An arginine stood out at this site: it projected from a strand of the target toward a pair of acidic side chains on the binder. The target was a GFA family protein from Alphaproteobacteria, possibly a single domain of it, and the binder was a 94-residue minibinder. Every structure and every effect on binding described here came from computation, with nothing measured.

Target sequence: MTGAVRDETPRNRTGGCACGSVRYRVDGPMKQVIACHCSICRRQTSHFLAFTAAWTDQLSVTGADRIAWYRSSETSRRGFCSDCGSFLFFETDGAEKVSISAGSLDDDTGFRLVAHIHVDDKSGYYQIADDAARWPQGGDDVPMPPRDA

Starting binder sequence: GLGGGLSEKTKKKIRIEIKSTFYDIIRLIRLIAHLKRMTKLYKAALKEAIAEGESKKEIEEIKKDIKEYKSDIPATKKNLAAAIIKYIILKLLL

Predicted structure:
């Protein structure tokens, strides 16, 4: 891929929960990392949720029967390992993409934290020290890479 | 007889899960199609790499990819079957 700036788009990654009961593989490009500071993400992950994303038709899961799902709204659910508690997935019903815990990646080479969302809900015990874009609510402008990137 | 006597709150939760499960079915069907396409493409790439005398390292990397794609197919089919069964059960509860 000559002259392309997007050579840094991470792709073709594996990951899973801490205990190994749930594993996944992404066969395609992945979104750069976004930090979600919302109250649900804080409670599920203790600090904030750093997430990437994949196209749903490029994500393969082994041990899916070990995923427990918390339906956090009428349209969204959050998947975690029922054996070890590791947060793994955030899904909006009908969306073509799925959010994946960045901490669950086996190899995070090429990933960078590029935005913060729901900053209005952030805990008071830390400051955001980077220059990444900050959004008071959801609605970041970080796009999914094209399926063939 | 399933589904009789459920509260309206419970029926709403079931309808939400039906819709969510339907989307799971669709994405899993698309994922199976993708995995099958990639298996075919990488098998063709392997045949070409051998014919062109590519390195042992390159050939083994292609073989590893083929093995991974092929192993993901039965796991994905298992997930699809589970989603279909869940969909049917949820519909019966209403």
């Amino acid at each position: 891929m000559t002259g392309a700036v997007r050579d840094e788009t991470p792709r073709n990654r594996t990951g899973g929960c801490a205990c190994g009961s749930v594993r996944y593989r992404v066969d395609g490009p992945m979104k750069q990392v976004i930090a979600c500071h919302c109250s649900i993400c804080r409670r599920q992950t203790s600090h904030f949720l750093a997430f990437t994303a994949a196209w749903t038709d490029q994500l393969s899961v082994t041990g899916a029967d070990r995923i427990a799902w918390y339906r956090s709204s009428e349209t969204s659910r959050r998947g975690f390992c029922s054996d070890c508690g590791s947060f793994l997935f955030f899904e909006t019903d009908g969306a073509e993409k799925v959010s994946i815990s960045a901490g669950s990646l086996d190899d995070d080479t090429g990933f960078r934290l590029v935005a913060h969302i729901h900053v209005d809900d952030k805990s008071g015990y830390y400051q955001i020290a980077d220059d990444a874009a900050r959004w008071p609510q959801g609605g970041d402008d970080v796009p999914m890479p094209p399926r063939d990137a | 007889g399933l589904g009789g006597g459920l509260s309206e709150k419970t029926k709403k939760k079931i309808r939400i899960e039906i819709k969510s499960t339907f989307y799971d079915i669709i994405r899993l069907i698309r994922l199976i199609a993708h995995l099958k396409r990639m298996t075919k493409l990488y098998k063709a790439a392997l045949k070409e790499a051998i014919a062109e005398g590519e390195s042992k390292k390159e050939i083994e990397e292609i073989k590893k990819d083929i093995k991974e794609y092929k192993s993901d197919i039965p796991a994905t089919k298992k997930n699809l079957a589970a989603a279909i069964i869940k969909y049917i059960i949820l519909k019966l509860l209403l």

That arginine was the target's Arg25, and the binder met it with Glu68 and Asp72 of helix 2. The binder's helix 1 ran from the target's Arg71 and Glu74, past Asp93 and Gly94, along the stretch from Thr56 to Ser60, and on to Asp27. Each step made substitutions in the working design, meaning the best one so far, and was judged against it.

## Step 1: E68N

The substitution E68N, in helix 2, was predicted to improve binding. The binder's Glu68 had made a hydrogen bond involving backbone with the target's Arg25, while Asn68 lay against that arginine. The glutamate had not formed a salt bridge, so perhaps its charge was earning little and a shorter side chain fitted better. E68N entered the working design.

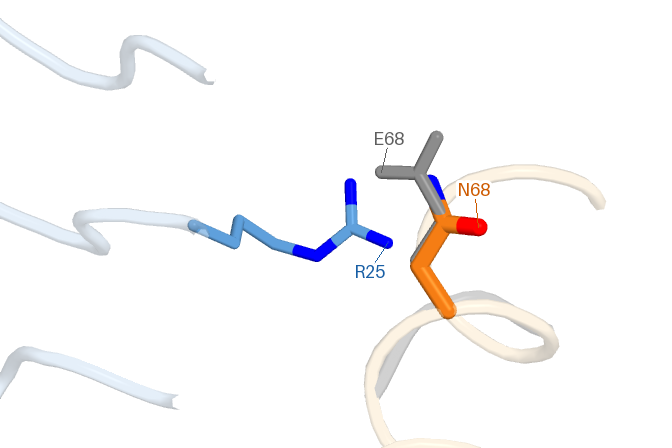
E68N beside the target's Arg25, with the old side chain in gray, the new one in orange and the target in blue. The close-ups each come from a single predicted structure, whose polar contacts are dashed; the description keeps to bonds found in a majority of the models.

## Step 2: R27Q

R27Q, in helix 1, was predicted to be severely damaging. The binder's Arg27 had rested against the target's Thr56, and with glutamine there the binder could no longer be placed reliably. Glutamine is polar but shorter and uncharged, so arginine's reach or its positive tip may have been needed. The working design kept Arg27.

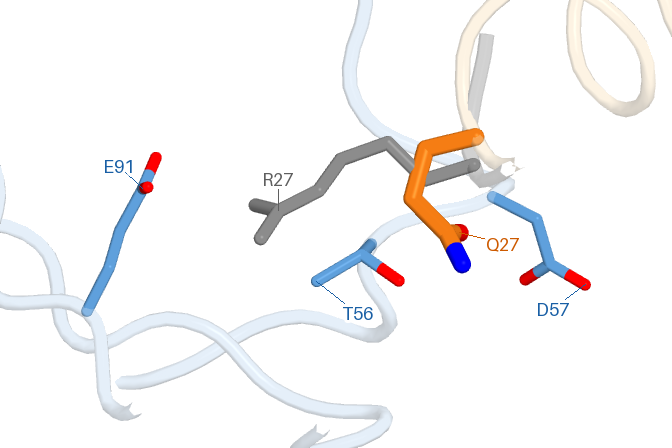
R27Q laid onto the earlier pose, with the target's Thr56, Asp57 and Glu91.

## Step 3: L31E+N68A

With L31E+N68A, the modelled interaction became much weaker. The binder's Leu31, in helix 1, had covered the target's Asp57, Gln58, Leu59 and Ser60, and Asn68 had leaned on Arg25. The variant gave no trustworthy arrangement of the two chains. A carboxylate in a packed spot near the target's Asp57 could have been costly, but so could trimming position 68 to a methyl group. The effects could not be separated, and both substitutions were dropped.

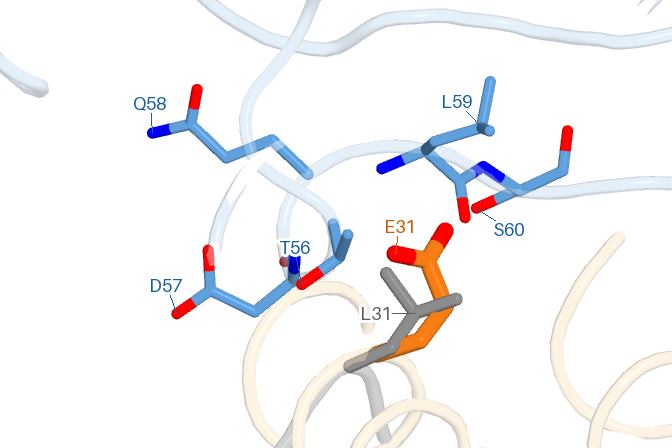
L31E superimposed on the earlier pose, alongside the target's residues Thr56 to Ser60.

## Step 4: Y69H+D72L

The helix 2 pair Y69H+D72L was predicted to bind more weakly. The binder's His69 touched and hydrogen-bonded to the target's Asp27, as Tyr69 had. Leu72 lay against the target's Arg25 and Ser60 but could not reproduce the salt bridge from Asp72 to Arg25, and the binder's Asn68 also lost its packing there. The missing charge pair was a plausible cause, though the smaller ring at 69 may have contributed. Neither was kept.

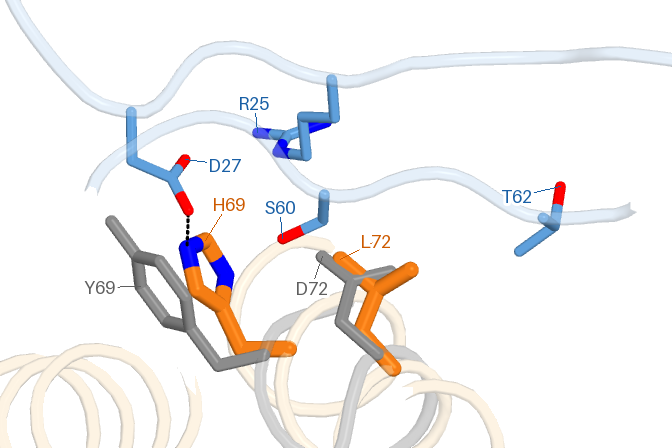
Y69H and D72L with the target's Arg25, Asp27, Ser60 and Thr62.

## Step 5: S20R+N68E

S20R+N68E was predicted to be strongly deleterious. The binder's Ser20, in helix 1, had hydrogen-bonded to the target's Arg71 and Asp93, Asn68 had rested on Arg25, and the variant had no dependable binding mode. Because N68E only restored the starting residue, suspicion fell mainly on S20R. A long cation in place of a small hydroxyl probably crowded the site and repelled the target's Arg71. The working design stayed as it was.

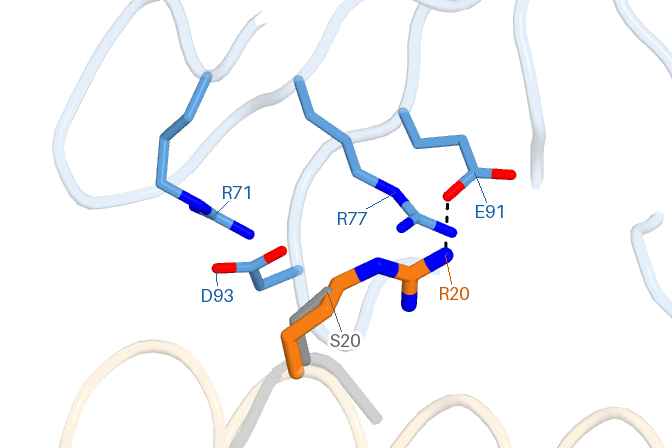
S20R among the target's Arg71, Arg77, Glu91 and Asp93.

## Step 6: R27W

For R27W, the prediction was far weaker binding. Where the binder's Arg27 had lain on the target's Thr56, tryptophan left the placement of the whole binder uncertain. Since both a smaller polar residue and a large aromatic one had fared badly, the position seemed to need more than polarity or bulk, most likely arginine's flexible length and charged hydrogen-bond donors. Arg27 remained.

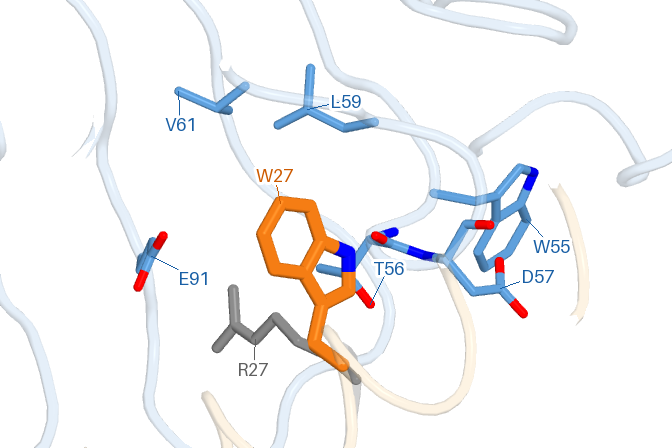
R27W overlaid on the earlier pose, near the target's Trp55, Thr56, Asp57, Leu59, Val61 and Glu91.

## Step 7: M38K

M38K, in helix 1, was predicted to be advantageous. The binder's Met38 had only grazed the target's Asp27, whereas Lys38 formed a salt bridge with it. Lysine has a similarly long, flexible chain but ends in a positive charge, which presumably turned a marginal contact with this acidic loop residue into a useful one. M38K was carried forward.

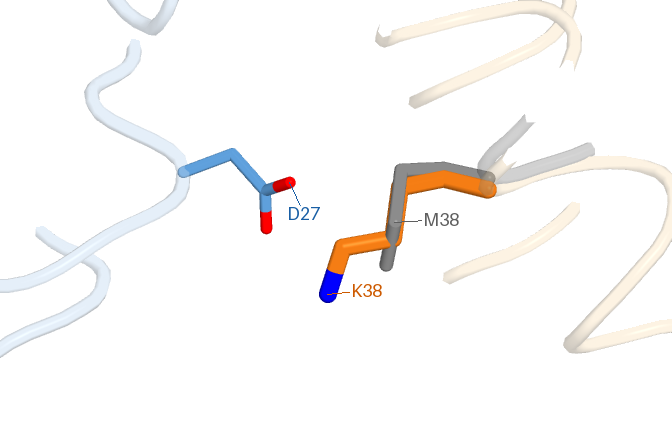
M38K next to the target's Asp27.

## Step 8: Y23L

Y23L, also in helix 1, was predicted to impair binding greatly. The binder's Tyr23 had lain over the target's Asp93 and Gly94, and Leu23 touched the same residues, so the contacts alone did not explain the loss. Glycine leaves its backbone exposed, and a flat ring may cover such a surface better than a branched side chain. The tyrosine stayed.

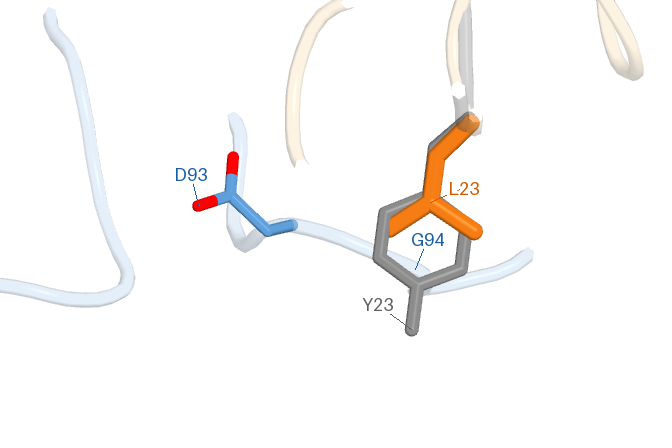
Y23L over the target's Asp93 and Gly94.

## Step 9: L31H

The modelled interaction got weaker with L31H. The binder's His31 kept the leucine's packing along the target's Asp57 to Ser60, and added hydrogen bonds to Ser60 and to the backbone of Asp57 and Leu59. The binder's Asp72 also gained a hydrogen bond to Ser60.

However, the binder's Arg27, which in the working design now bonded to the backbone of the target's Thr56 and Leu59, lost those bonds and came close to the target's positively charged Arg77. New hydrogen bonds have to repay the cost of displacing water, and these may not have made up for burying a polar ring and disturbing a neighbor. Leu31 was retained.

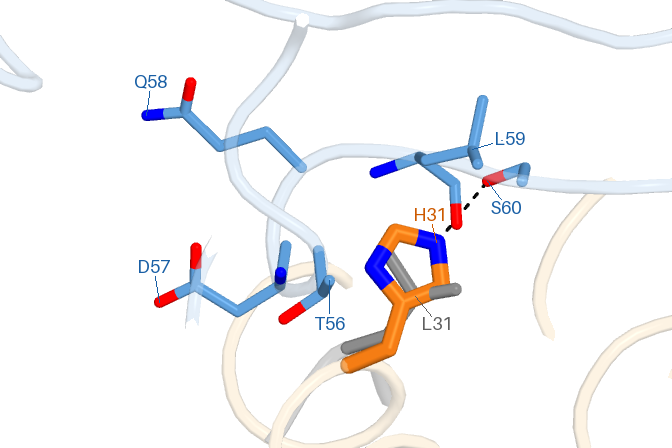
L31H against the target's Thr56, Asp57, Gln58, Leu59 and Ser60.

## Step 10: Y23F

Y23F was predicted to be neutral. The binder's Phe23 sat on the target's Asp93 and Gly94 just as Tyr23 had. Set beside the leucine result, this suggested that the aromatic ring mattered and the hydroxyl added little. With no gain to carry forward, the working design kept tyrosine.

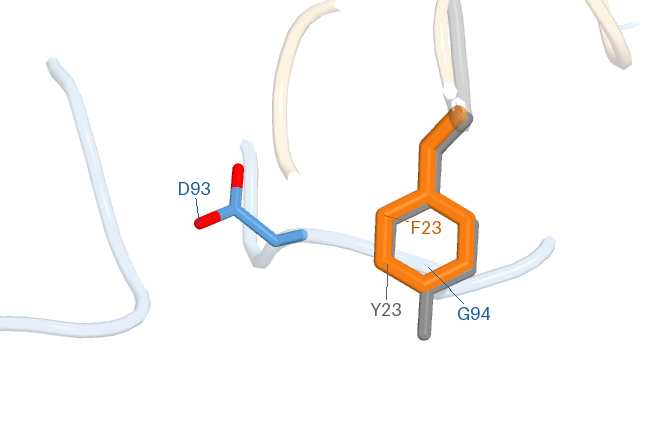
Y23F beside the target's Asp93 and Gly94.

## Step 11: N68D+P74V

N68D+P74V, both in helix 2, was predicted to bind more tightly. The binder's Asn68 had by now been both touching and hydrogen-bonding to the target's Arg25, and Asp68 kept the packing while forming a salt bridge. Aspartate offered asparagine's short reach with a negative charge, which might explain why it paired where the original glutamate had not.

Neither Pro74 nor Val74 of the binder made lasting contact with the target, but removing a proline can steady a helix, so the credit could not be assigned to either substitution alone. Both joined the working design.

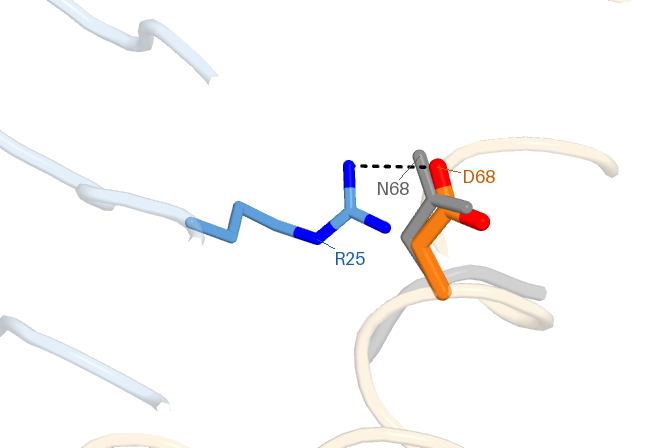
N68D facing the target's Arg25.

## Step 12: K63E

The charge reversal K63E, in helix 2, was predicted to be tolerated, with essentially no change in binding. Neither lysine nor glutamate at this binder position engaged the target consistently, which probably explained the indifference. It was not adopted.

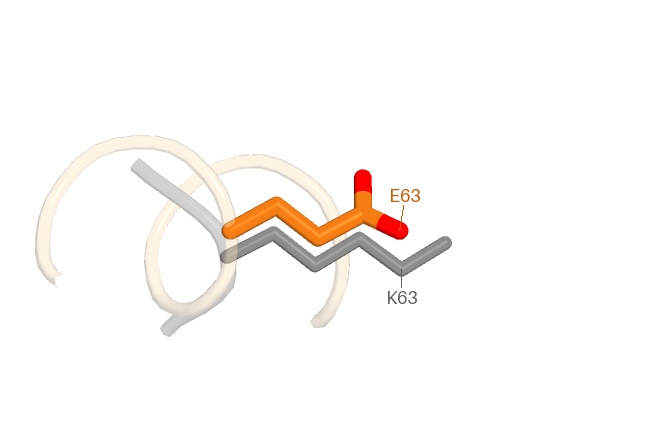
K63E, with no target residue close enough to be drawn.

## Step 13: Y23F

Y23F, now made in the updated working design, left predicted binding about the same. The binder's ring again covered the target's Asp93 and Gly94. This time the binder's Arg27 lost its hydrogen bonds to the backbone of the target's Thr56 and Leu59 without evident penalty, a reason not to blame the L31H result on those bonds alone. Tyr23 stayed in place.

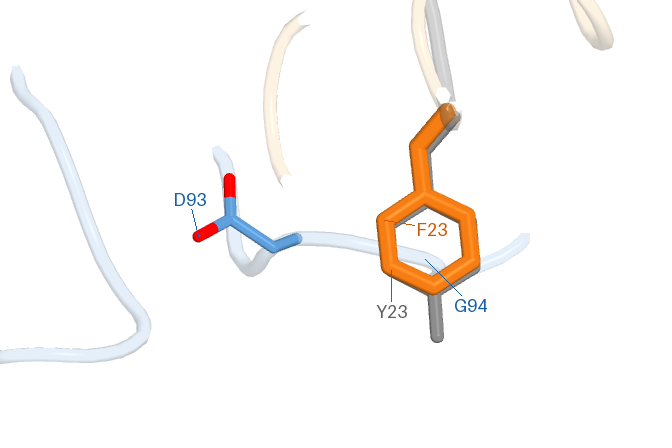
Y23F in the updated design, with the target's Asp93 and Gly94.

## Step 14: L35E

L35E, in helix 1, was predicted to be deleterious. Leucine and glutamate alike only brushed the target's Ser60, and the changes appeared elsewhere. The binder's Lys38 lost its salt bridge to the target's Asp27, and the binder's Arg27 lost its bond to the backbone of the target's Leu59. Sitting one helical turn from Lys38, the new glutamate may have competed for the lysine's charge. The substitution was discarded.

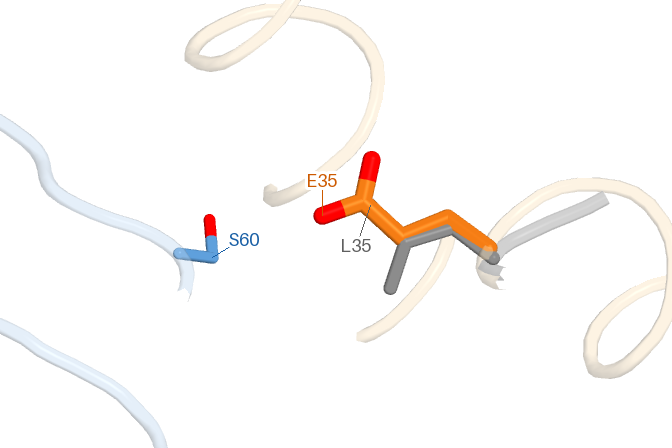
L35E near the target's Ser60.

## Step 15: D72R

D72R was predicted to impair binding severely. The binder's Asp72 had formed a salt bridge with the target's Arg25 and rested on Ser60, and with arginine there no credible complex emerged. The likely reason was that a bulky positive group now faced another, turning attraction into repulsion. Asp72 was kept.

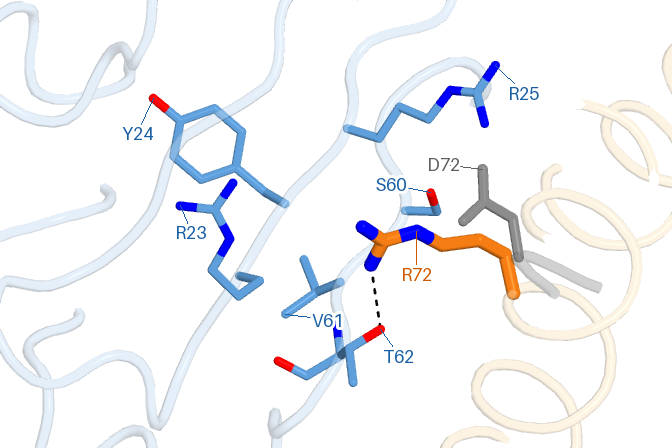
D72R with the target's Arg23, Tyr24, Arg25, Ser60, Val61 and Thr62.

## What the predictions favored

The best design overall was the one from step 11, which differed from the start by M38K+E68D+P74V. It was predicted to bind far more tightly than the starting design, and its interface was modelled with confidence.

Final binder sequence: GLGGGLSEKTKKKIRIEIKSTFYDIIRLIRLIAHLKRKTKLYKAALKEAIAEGESKKEIEEIKKDIKDYKSDIVATKKNLAAAIIKYIILKLLL

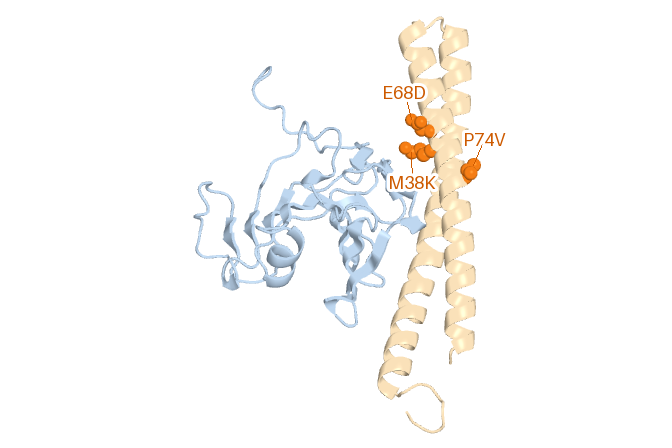
The final complex, with the target in pale blue, the binder in pale orange and the side chains that differ from the start as orange spheres.

The predictions favored complementary charges at one end of the site: short acidic side chains at binder positions 68 and 72 for the target's Arg25, and lysine at 38 for the target's Asp27, which the binder's His34 and Tyr69 also hydrogen-bonded. Along helix 1, they favored leucine at 31 over the target's Asp57 to Ser60, arginine at 27 beside Thr56, an aromatic ring at 23 over Asp93 and Gly94, and probably a small polar residue at 20 between Arg71 and Asp93.

The binder's Lys12, Glu17 and Asp24 formed salt bridges with the target's Glu74, Arg71 and Arg77, respectively, while the binder's Ile16 lay on Arg71 and Glu74 and its Asn79 bonded to the backbone of Val61. None of these was varied, so their importance remained untested.

The predictions argued against a positive charge at binder position 72, glutamine or tryptophan at 27, leucine at 23, histidine at 31 and glutamate at 35. On the less direct evidence of paired substitutions, they also disfavored arginine at 20 and glutamate at 31.